Designing a minibinder against an Erythrobacteraceae thioesterase

The target was a thioesterase from Erythrobacteraceae, or possibly one domain of it.

Target sequence: MSELLAFGVVQPWDCDVMGHFTVRRYAAVFDDASYQLLWAMTGEPPVAPDGGLGWADVKQVYEYHAEMRAGDLYEITGRPVRLGTSSVTVEYRMQRRGSGDLVASMTSSLVRFDLAARRASPIEGEMRARIEAMLDHSAA

Starting binder, 65 residues: SIEIEFEGDFDDEEDFEDTLAEAFDIADELKAEGELDDDDDDLNVVVEVYIKDGKIKKIIVTFRR

Computed backbone of the complex, before any changes:
């Protein structure tokens, strides 16, 4: 099941000289949305204050399908799409409000990480069950 | 599709932006040479970012339909 993570408007100052929403701004908006999805999936704040277990980024894939201009409204949804022993892959979709056109997406691969041991740690317990529940739904 | 790969240490977002700008310049050259279709409405851009130890190590830019 996809979660609504953010919605916004393309501002004139976030566009390049051609009038298009810049790649940097797409990345920033997806990054902000990632904090929301990470909390929903894990049941934990995205920045762990105890410094025990965190998440390591491994790979990000951005796809750009359409340009956006100042005044365009968008929403971002996200969901996990794969769960491994210590890893999760999540997908974010940016859609133009109204038409629903997919303008961009970002897929992120993350590893559960023990900061002290500097190694991967298994995704277990309630966190694993929560992610599994989100995976069992399809977006409709 | 045309795939352009950049490897190295990319320390900040300026390096990321510079890399994307270079990829688009290369794509423009390929369009001028007739090796990449220049139809305005059909090329998707895919950017793959590989990360290790919190740093970007490789960027692959693909232009495809």
């Amino acid at each position: 099941m996809s979660e609504l993570l953010a919605f916004g408007v393309v501002q004139p100052w976030d566009c390049d000289v051609m009038g298009h929403f810049t790649v940097r701004r797409y990345a920033a908006v997806f990054d902000d949305a990632s904090y929301q999805l990470l909390w929903a999936m894990t049941g934990e704040p995205p920045v762990a204050p105890d410094g025990g277990l965190g998440w390591a980024d491994v790979k990000q894939v951005y796809e750009y399908h359409a340009e956006m201009r100042a005044g365009d409204l968008y929403e971002i949804t996200g969901r996990p799409v794969r769960l491994g022993t210590s890893s999760v892959t999540v997908e974010y979709r940016m859609q133009r409000r109204g038409s629903g056109d997919l303008v961009a997406s970002m897929t992120s691969s993350l590893v559960r990480f023990d900061l002290a041991a500097r190694r991967a740690s298994p995704i277990e317990g309630e966190m694993r069950a929560r992610i599994e529940a989100m995976l069992d739904h399809s977006a409709a | 599709s045309i795939e352009i790969e950049f490897e190295g240490d990319f320390d900040d977002e300026e390096d990321f932006e510079d890399t994307l700008a270079e990829a688009f310049d290369i794509a423009d050259e390929l369009k001028a040479e007739g090796e990449l279709d220049d139809d305005d409405d059909d090329l998707n851009v895919v950017v793959e970012v590989y990360i290790k130890d919190g740093k970007i190590k490789k960027i692959i830019v693909t232009f495809r339909r």

The site comprised a target strand from D57 to Y64, the following loop through E67, and a nearby helix bearing V23, R24, Y26 and A27. The binder's second strand paired with the target strand through backbone hydrogen bonds, while its first helix faced the target helix. All structures and outcomes here were predicted by a model, not measured. Each round made substitutions in the parent sequence, the best binder so far.

1. N44->E/Y50->L/I51->Q altered the binder's pairing strand. N44 and Y50 had hydrogen-bonded to target H65 and K59 respectively, and I51 had rested against target D57, V58 and Q60. With these substitutions, affinity was predicted to decrease, and the parent sequence stayed. No reliable bound structure emerged, so the loss could not be traced to one position.

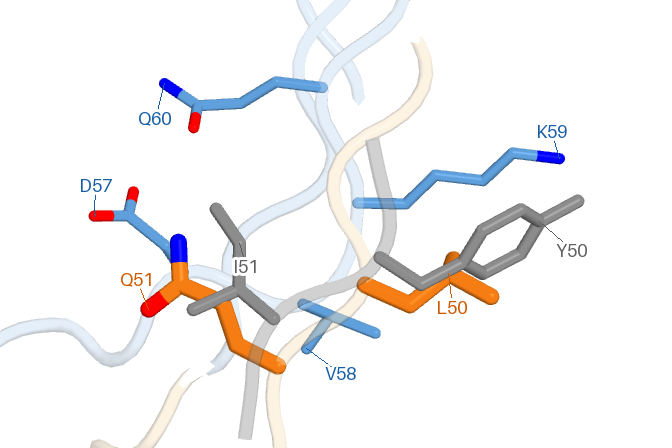
Binder substitutions I51->Q and Y50->L beside target D57, V58, K59 and Q60, with old side chains gray, new ones orange and target residues blue. Throughout, dashed lines are the polar contacts of just the one model drawn; the description keeps to bonds found in a majority of the models.

2. E13->A/V49->R replaced a helix residue touching target R24 and a strand residue touching target Y62. With the pair introduced, predicted affinity held about steady, and neither was kept. Binder A13 made no lasting contact, while R49 retained Y62 and added a hydrogen bond to target Q60. Gain and loss may have cancelled, or both may have mattered little.

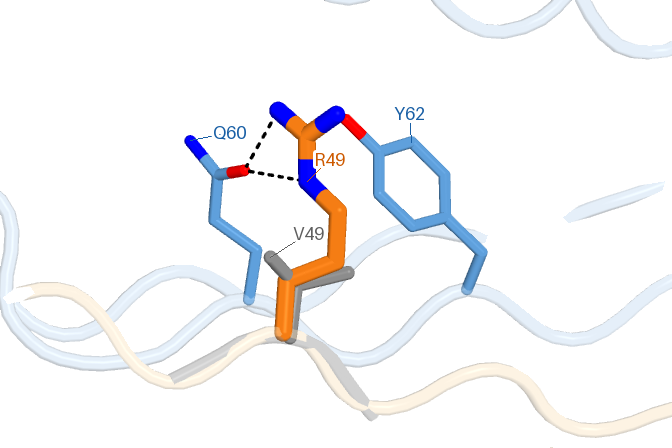
Binder substitution V49->R with target Q60 and Y62.

3. E17->F/V49->K changed the helix glutamate that formed a salt bridge with target R24, along with the valine against target Y62. The modelled result was improved binding, and this became the parent sequence. Binder F17 lay across target V23, R24 and A27, binder E14 took over the salt bridge, and K49 gained a hydrogen bond to target Q60. The ring plausibly covered a nonpolar patch without sacrificing the charge pairing, although the two substitutions were not separated.

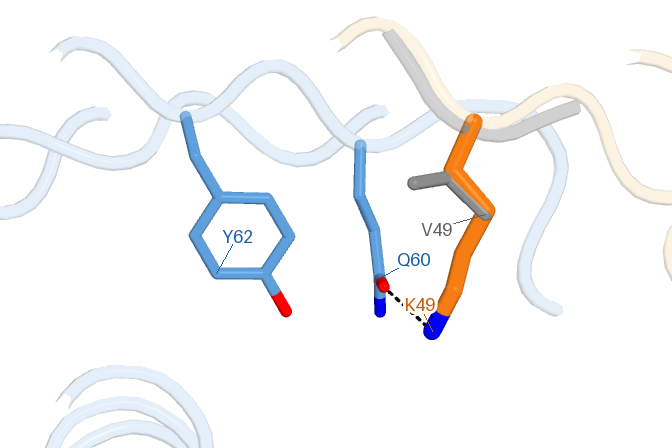
Binder substitution V49->K with target Q60 and Y62.

4. The binder was changed by D42->L, at a loop position with no lasting target contact. What followed for predicted binding was no net effect, and the parent sequence stood. L42 reached target Y64 and E67, with a backbone hydrogen bond to the latter, but binder V45 lost its packing against Y64. One contact may simply have replaced another.

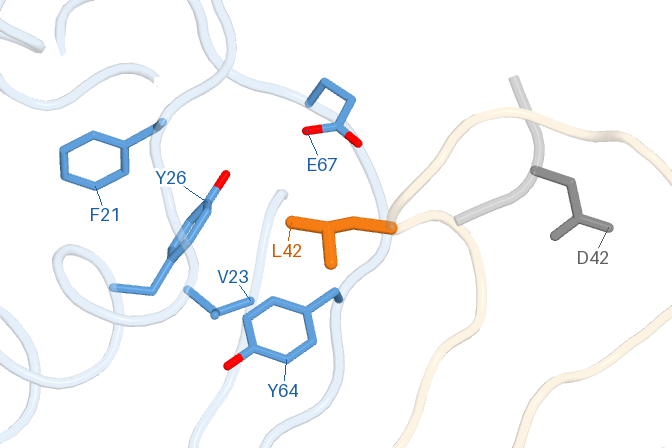
Binder substitution D42->L near target F21, V23, Y26, Y64 and E67, with the old binder overlaid on the new pose.

5. V47->I enlarged a strand residue whose backbone paired with target Y62. Once it was in the sequence, computed affinity was essentially unchanged, so it was set aside. I47 preserved the pairing and touched target Y64, while binder L43 gained contacts with target Y64 and H65. These additions did not explain the flat result.

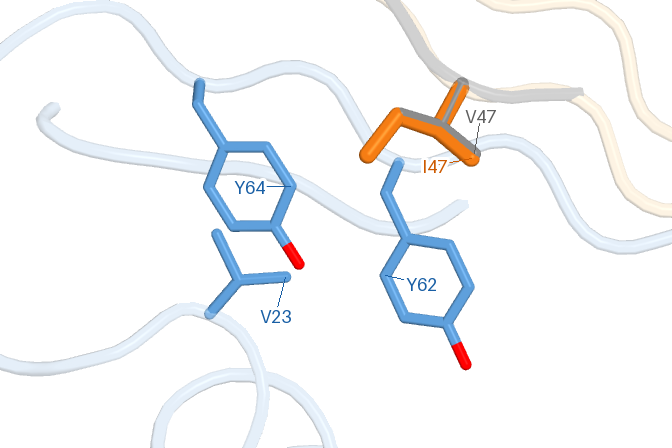
Binder substitution V47->I with target V23, Y62 and Y64.

6. F17->P/V45->S/I51->V replaced the ring over target V23, R24 and A27, the valine against target Y64, and the isoleucine against target D57, V58 and Q60. Affinity was expected to decrease sharply, and the variant was dropped. The model could not place it with confidence. Proline tends to disrupt helices, and all three substitutions removed nonpolar surface, so any could have contributed.

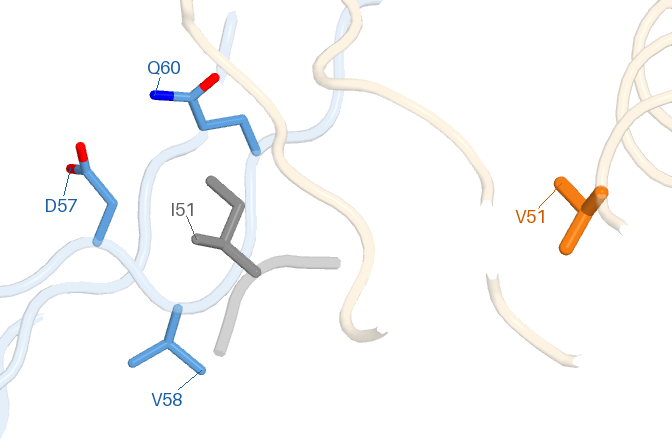
Binder substitution I51->V near target D57, V58 and Q60, with the variant overlaid on the parent's pose.

7. V47->H/E48->T changed neighbours in the binder strand: V47 had paired with target Y62, and E48 had touched target V61 and formed a salt bridge with target K59. With both introduced, predicted affinity fell steeply, and the parent sequence remained. No dependable complex was obtained. A polar ring may have suited position 47 poorly, and threonine could not supply the lost charge.

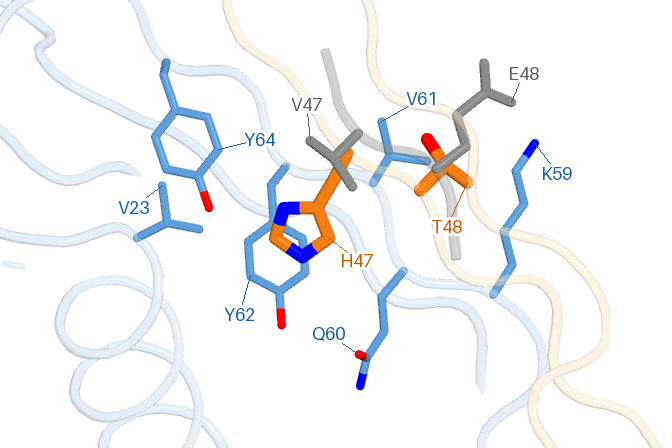
Binder substitutions V47->H/E48->T near target K59, V61, Y62 and Y64, with the variant overlaid on the parent's pose.

8. D41->S/D42->L/V47->I combined two earlier substitutions with a new one. Binder D41 had grazed target H65, D42 had lacked a stable partner, and V47 had paired with target Y62. When the binder took on all three, predicted binding improved, giving a new parent sequence. S41 hydrogen-bonded to target E67, L42 settled among target V23, Y26 and Y64 with its backbone bonded to E67, and I47 met target Y62 and Y64. Since neither D42->L nor V47->I had helped alone, the gain presumably came from the serine or from the combination. Removing an acid near E67 may have let the leucine seat better.

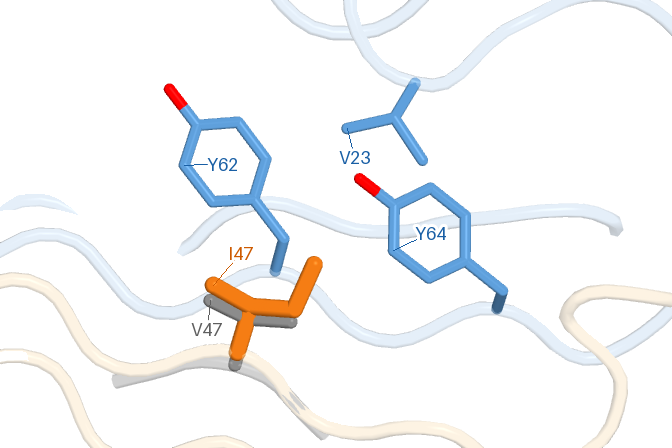
Binder substitution V47->I beside target V23, Y62 and Y64.

9. L20->E/I51->R put charges in place of a helix leucine that brushed target V23 and the isoleucine against target D57, V58 and Q60. Once these were present, modelled affinity was much lower, and both were discarded. E20 made only marginal contact, while R51 kept its backbone pairing and hydrogen-bonded to Q60. Elsewhere, binder E14 lost its salt bridge, and F17 and S41 lost packing against target A27 and E67 respectively. The charges may have shifted the binder's seating.

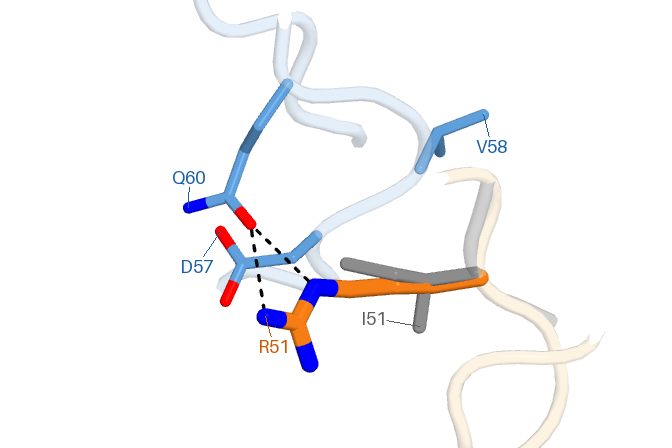
Binder substitution I51->R with target D57, V58 and Q60.

10. The binder was changed by F17->R alone, removing the ring from target V23, R24 and A27. What followed was a severe predicted impairment of binding, so F17 stayed. R17 reached target A27 and A28 and made a backbone hydrogen bond to R24, but it left V23 and brought its positive charge near that of R24. Binder E14 lost its salt bridge, and N44 its backbone bond to target Y64. Repulsion and poorer nonpolar coverage were the likely causes.

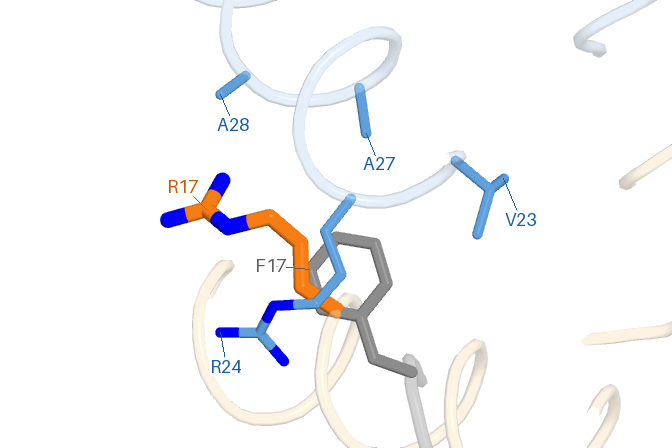
Binder substitution F17->R with target V23, R24, A27 and A28.

11. L43->A shortened a loop residue that had leaned on target H65 and A66. With this substitution, affinity was predicted to increase, and the variant became the parent sequence. A43 only skimmed target Y64, H65 and A66, so the contacts did not account for the gain. Perhaps the smaller side chain let the loop fit with less strain.

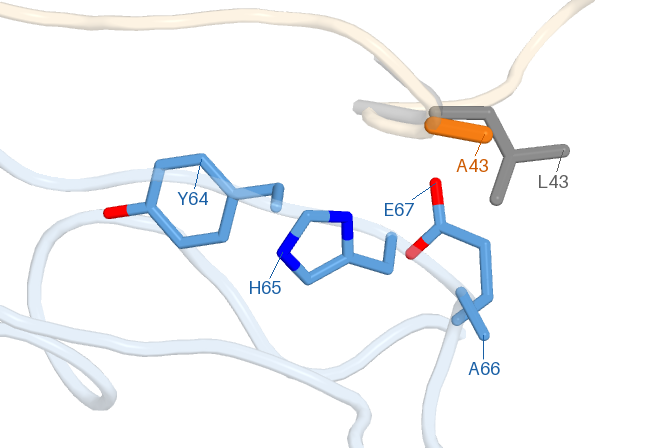
Binder substitution L43->A with target Y64, H65, A66 and E67.

12. F17->M/S41->R exchanged the ring on the target helix and a serine by then in only light contact with target E67. With these introduced, computed affinity fell greatly, and neither was carried forward. The bound arrangement was uncertain. Flexible methionine may have replaced the flat ring poorly, or arginine may have crowded the loop despite its complementary charge.

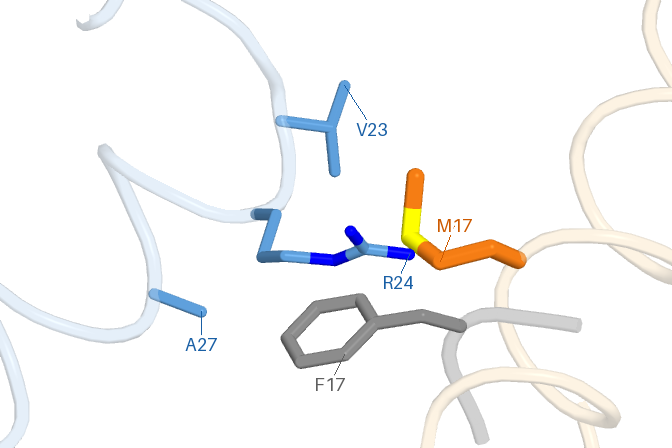
Binder substitution F17->M with target V23, R24 and A27.

13. E29->A/S41->D/D53->N involved a helix residue without a stable target contact and two loop residues that grazed target E67 and R118 respectively. The predicted result was weaker binding, and the parent sequence was retained. A29 and N53 made no lasting contacts, while the restored D41 put a negative charge near target E67. Repulsion there would agree with round 8, though neither round isolated it.

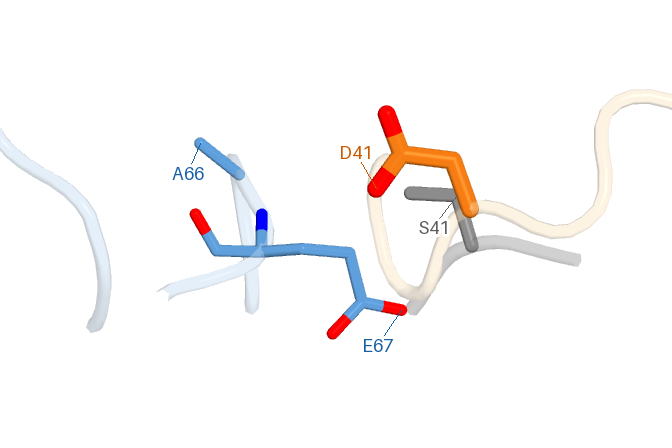
Binder substitution S41->D with target A66 and E67.

14. The binder was changed by F17->D/K49->W/I51->R. F17 had covered the target helix, K49 had hydrogen-bonded to target Q60, and I51 had contacted target D57, V58 and Q60. A large loss of predicted binding followed, and the variant was rejected. With no trustworthy placement to inspect, plausible causes included charging two nonpolar positions and adding bulk beside Q60.

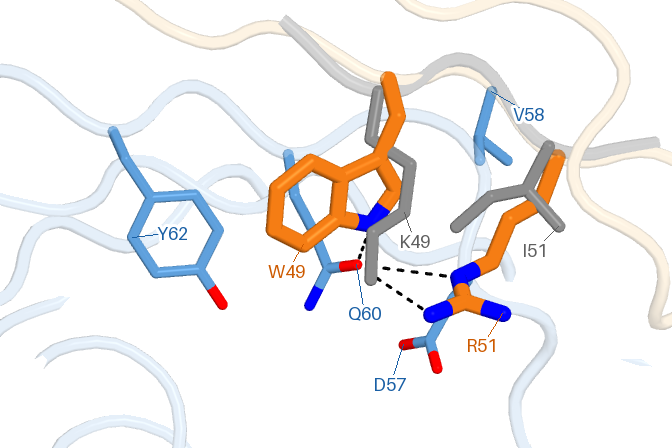
Binder substitutions K49->W and I51->R with target D57, V58, Q60 and Y62.

15. L20->F/Y50->W enlarged the leucine that brushed target V23 and the tyrosine hydrogen-bonded to target K59. Once both were in the sequence, expected affinity was far lower, and the parent sequence stayed. F20 met V23 more fully, and W50 lay against K59 without the hydrogen bond. Although binder E48 gained packing with K59, binder F17, F24 and I47 lost theirs with target A27, V23 and Y62 respectively. The added bulk may have displaced these established contacts.

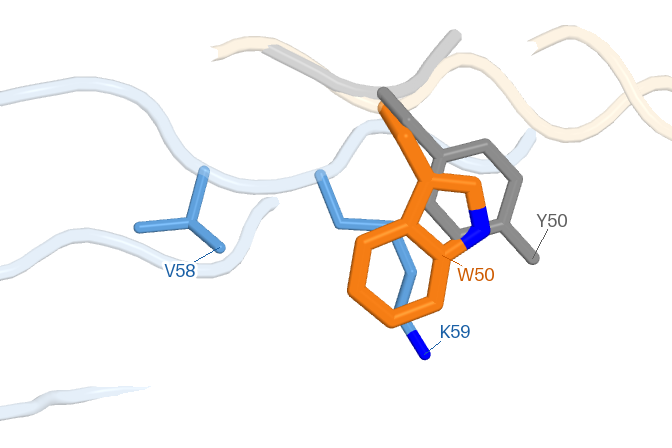
Binder substitution Y50->W with target V58 and K59.

16. V45->L/I51->V lengthened the residue paired with target Y64 and shortened the one against target D57, V58 and Q60. In this event, affinity was predicted to decrease, and the pair was not kept. Both backbone pairings survived and the L45 side chain reached Y64, but V51 no longer touched Q60, and binder F17 lost target V23. Even conservative changes in size apparently disturbed the fit.

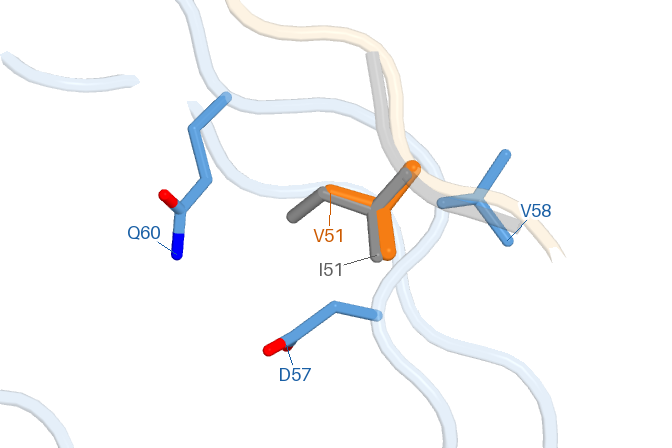
Binder substitution I51->V with target D57, V58 and Q60.

The best design was that of round 11, carrying E17->F/D41->S/D42->L/L43->A/V47->I/V49->K. It was predicted to bind far better than the starting binder, and its interface was modelled with confidence.

Final sequence: SIEIEFEGDFDDEEDFFDTLAEAFDIADELKAEGELDDDDSLANVVIEKYIKDGKIKKIIVTFRR

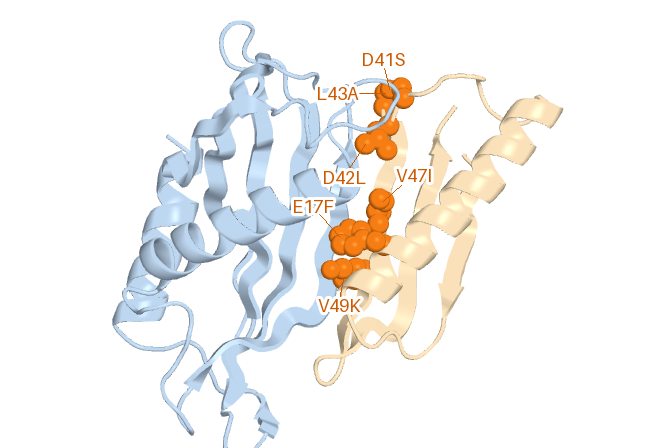
The final complex, with the target pale blue, the binder pale orange and side chains that differ from the start as orange spheres.

The predictions favored a binder strand paired along target V58, Q60, Y62 and Y64. On the binder, that strand carried isoleucine at 47 against the two tyrosines, lysine at 49 bonded to Q60, and glutamate at 48 and tyrosine at 50 engaging target K59. Valine at 45 and isoleucine at 51 seemed worth preserving, since every variant that replaced either fared worse, though always alongside other substitutions.

Around target V23, the predictions favored nonpolar cover from binder F17, F24 and L42, with binder E14 supplying the countercharge to target R24. Small residues, serine at 41 and alanine at 43, flanked the loop leucine. The clearest thing to avoid was arginine at binder position 17. Less certainly, because they came in combinations, the predictions also disfavored other replacements of F17, an acid at 41, charges at 20 and 51, histidine at 47 with threonine at 48, and added bulk at 20 and 50.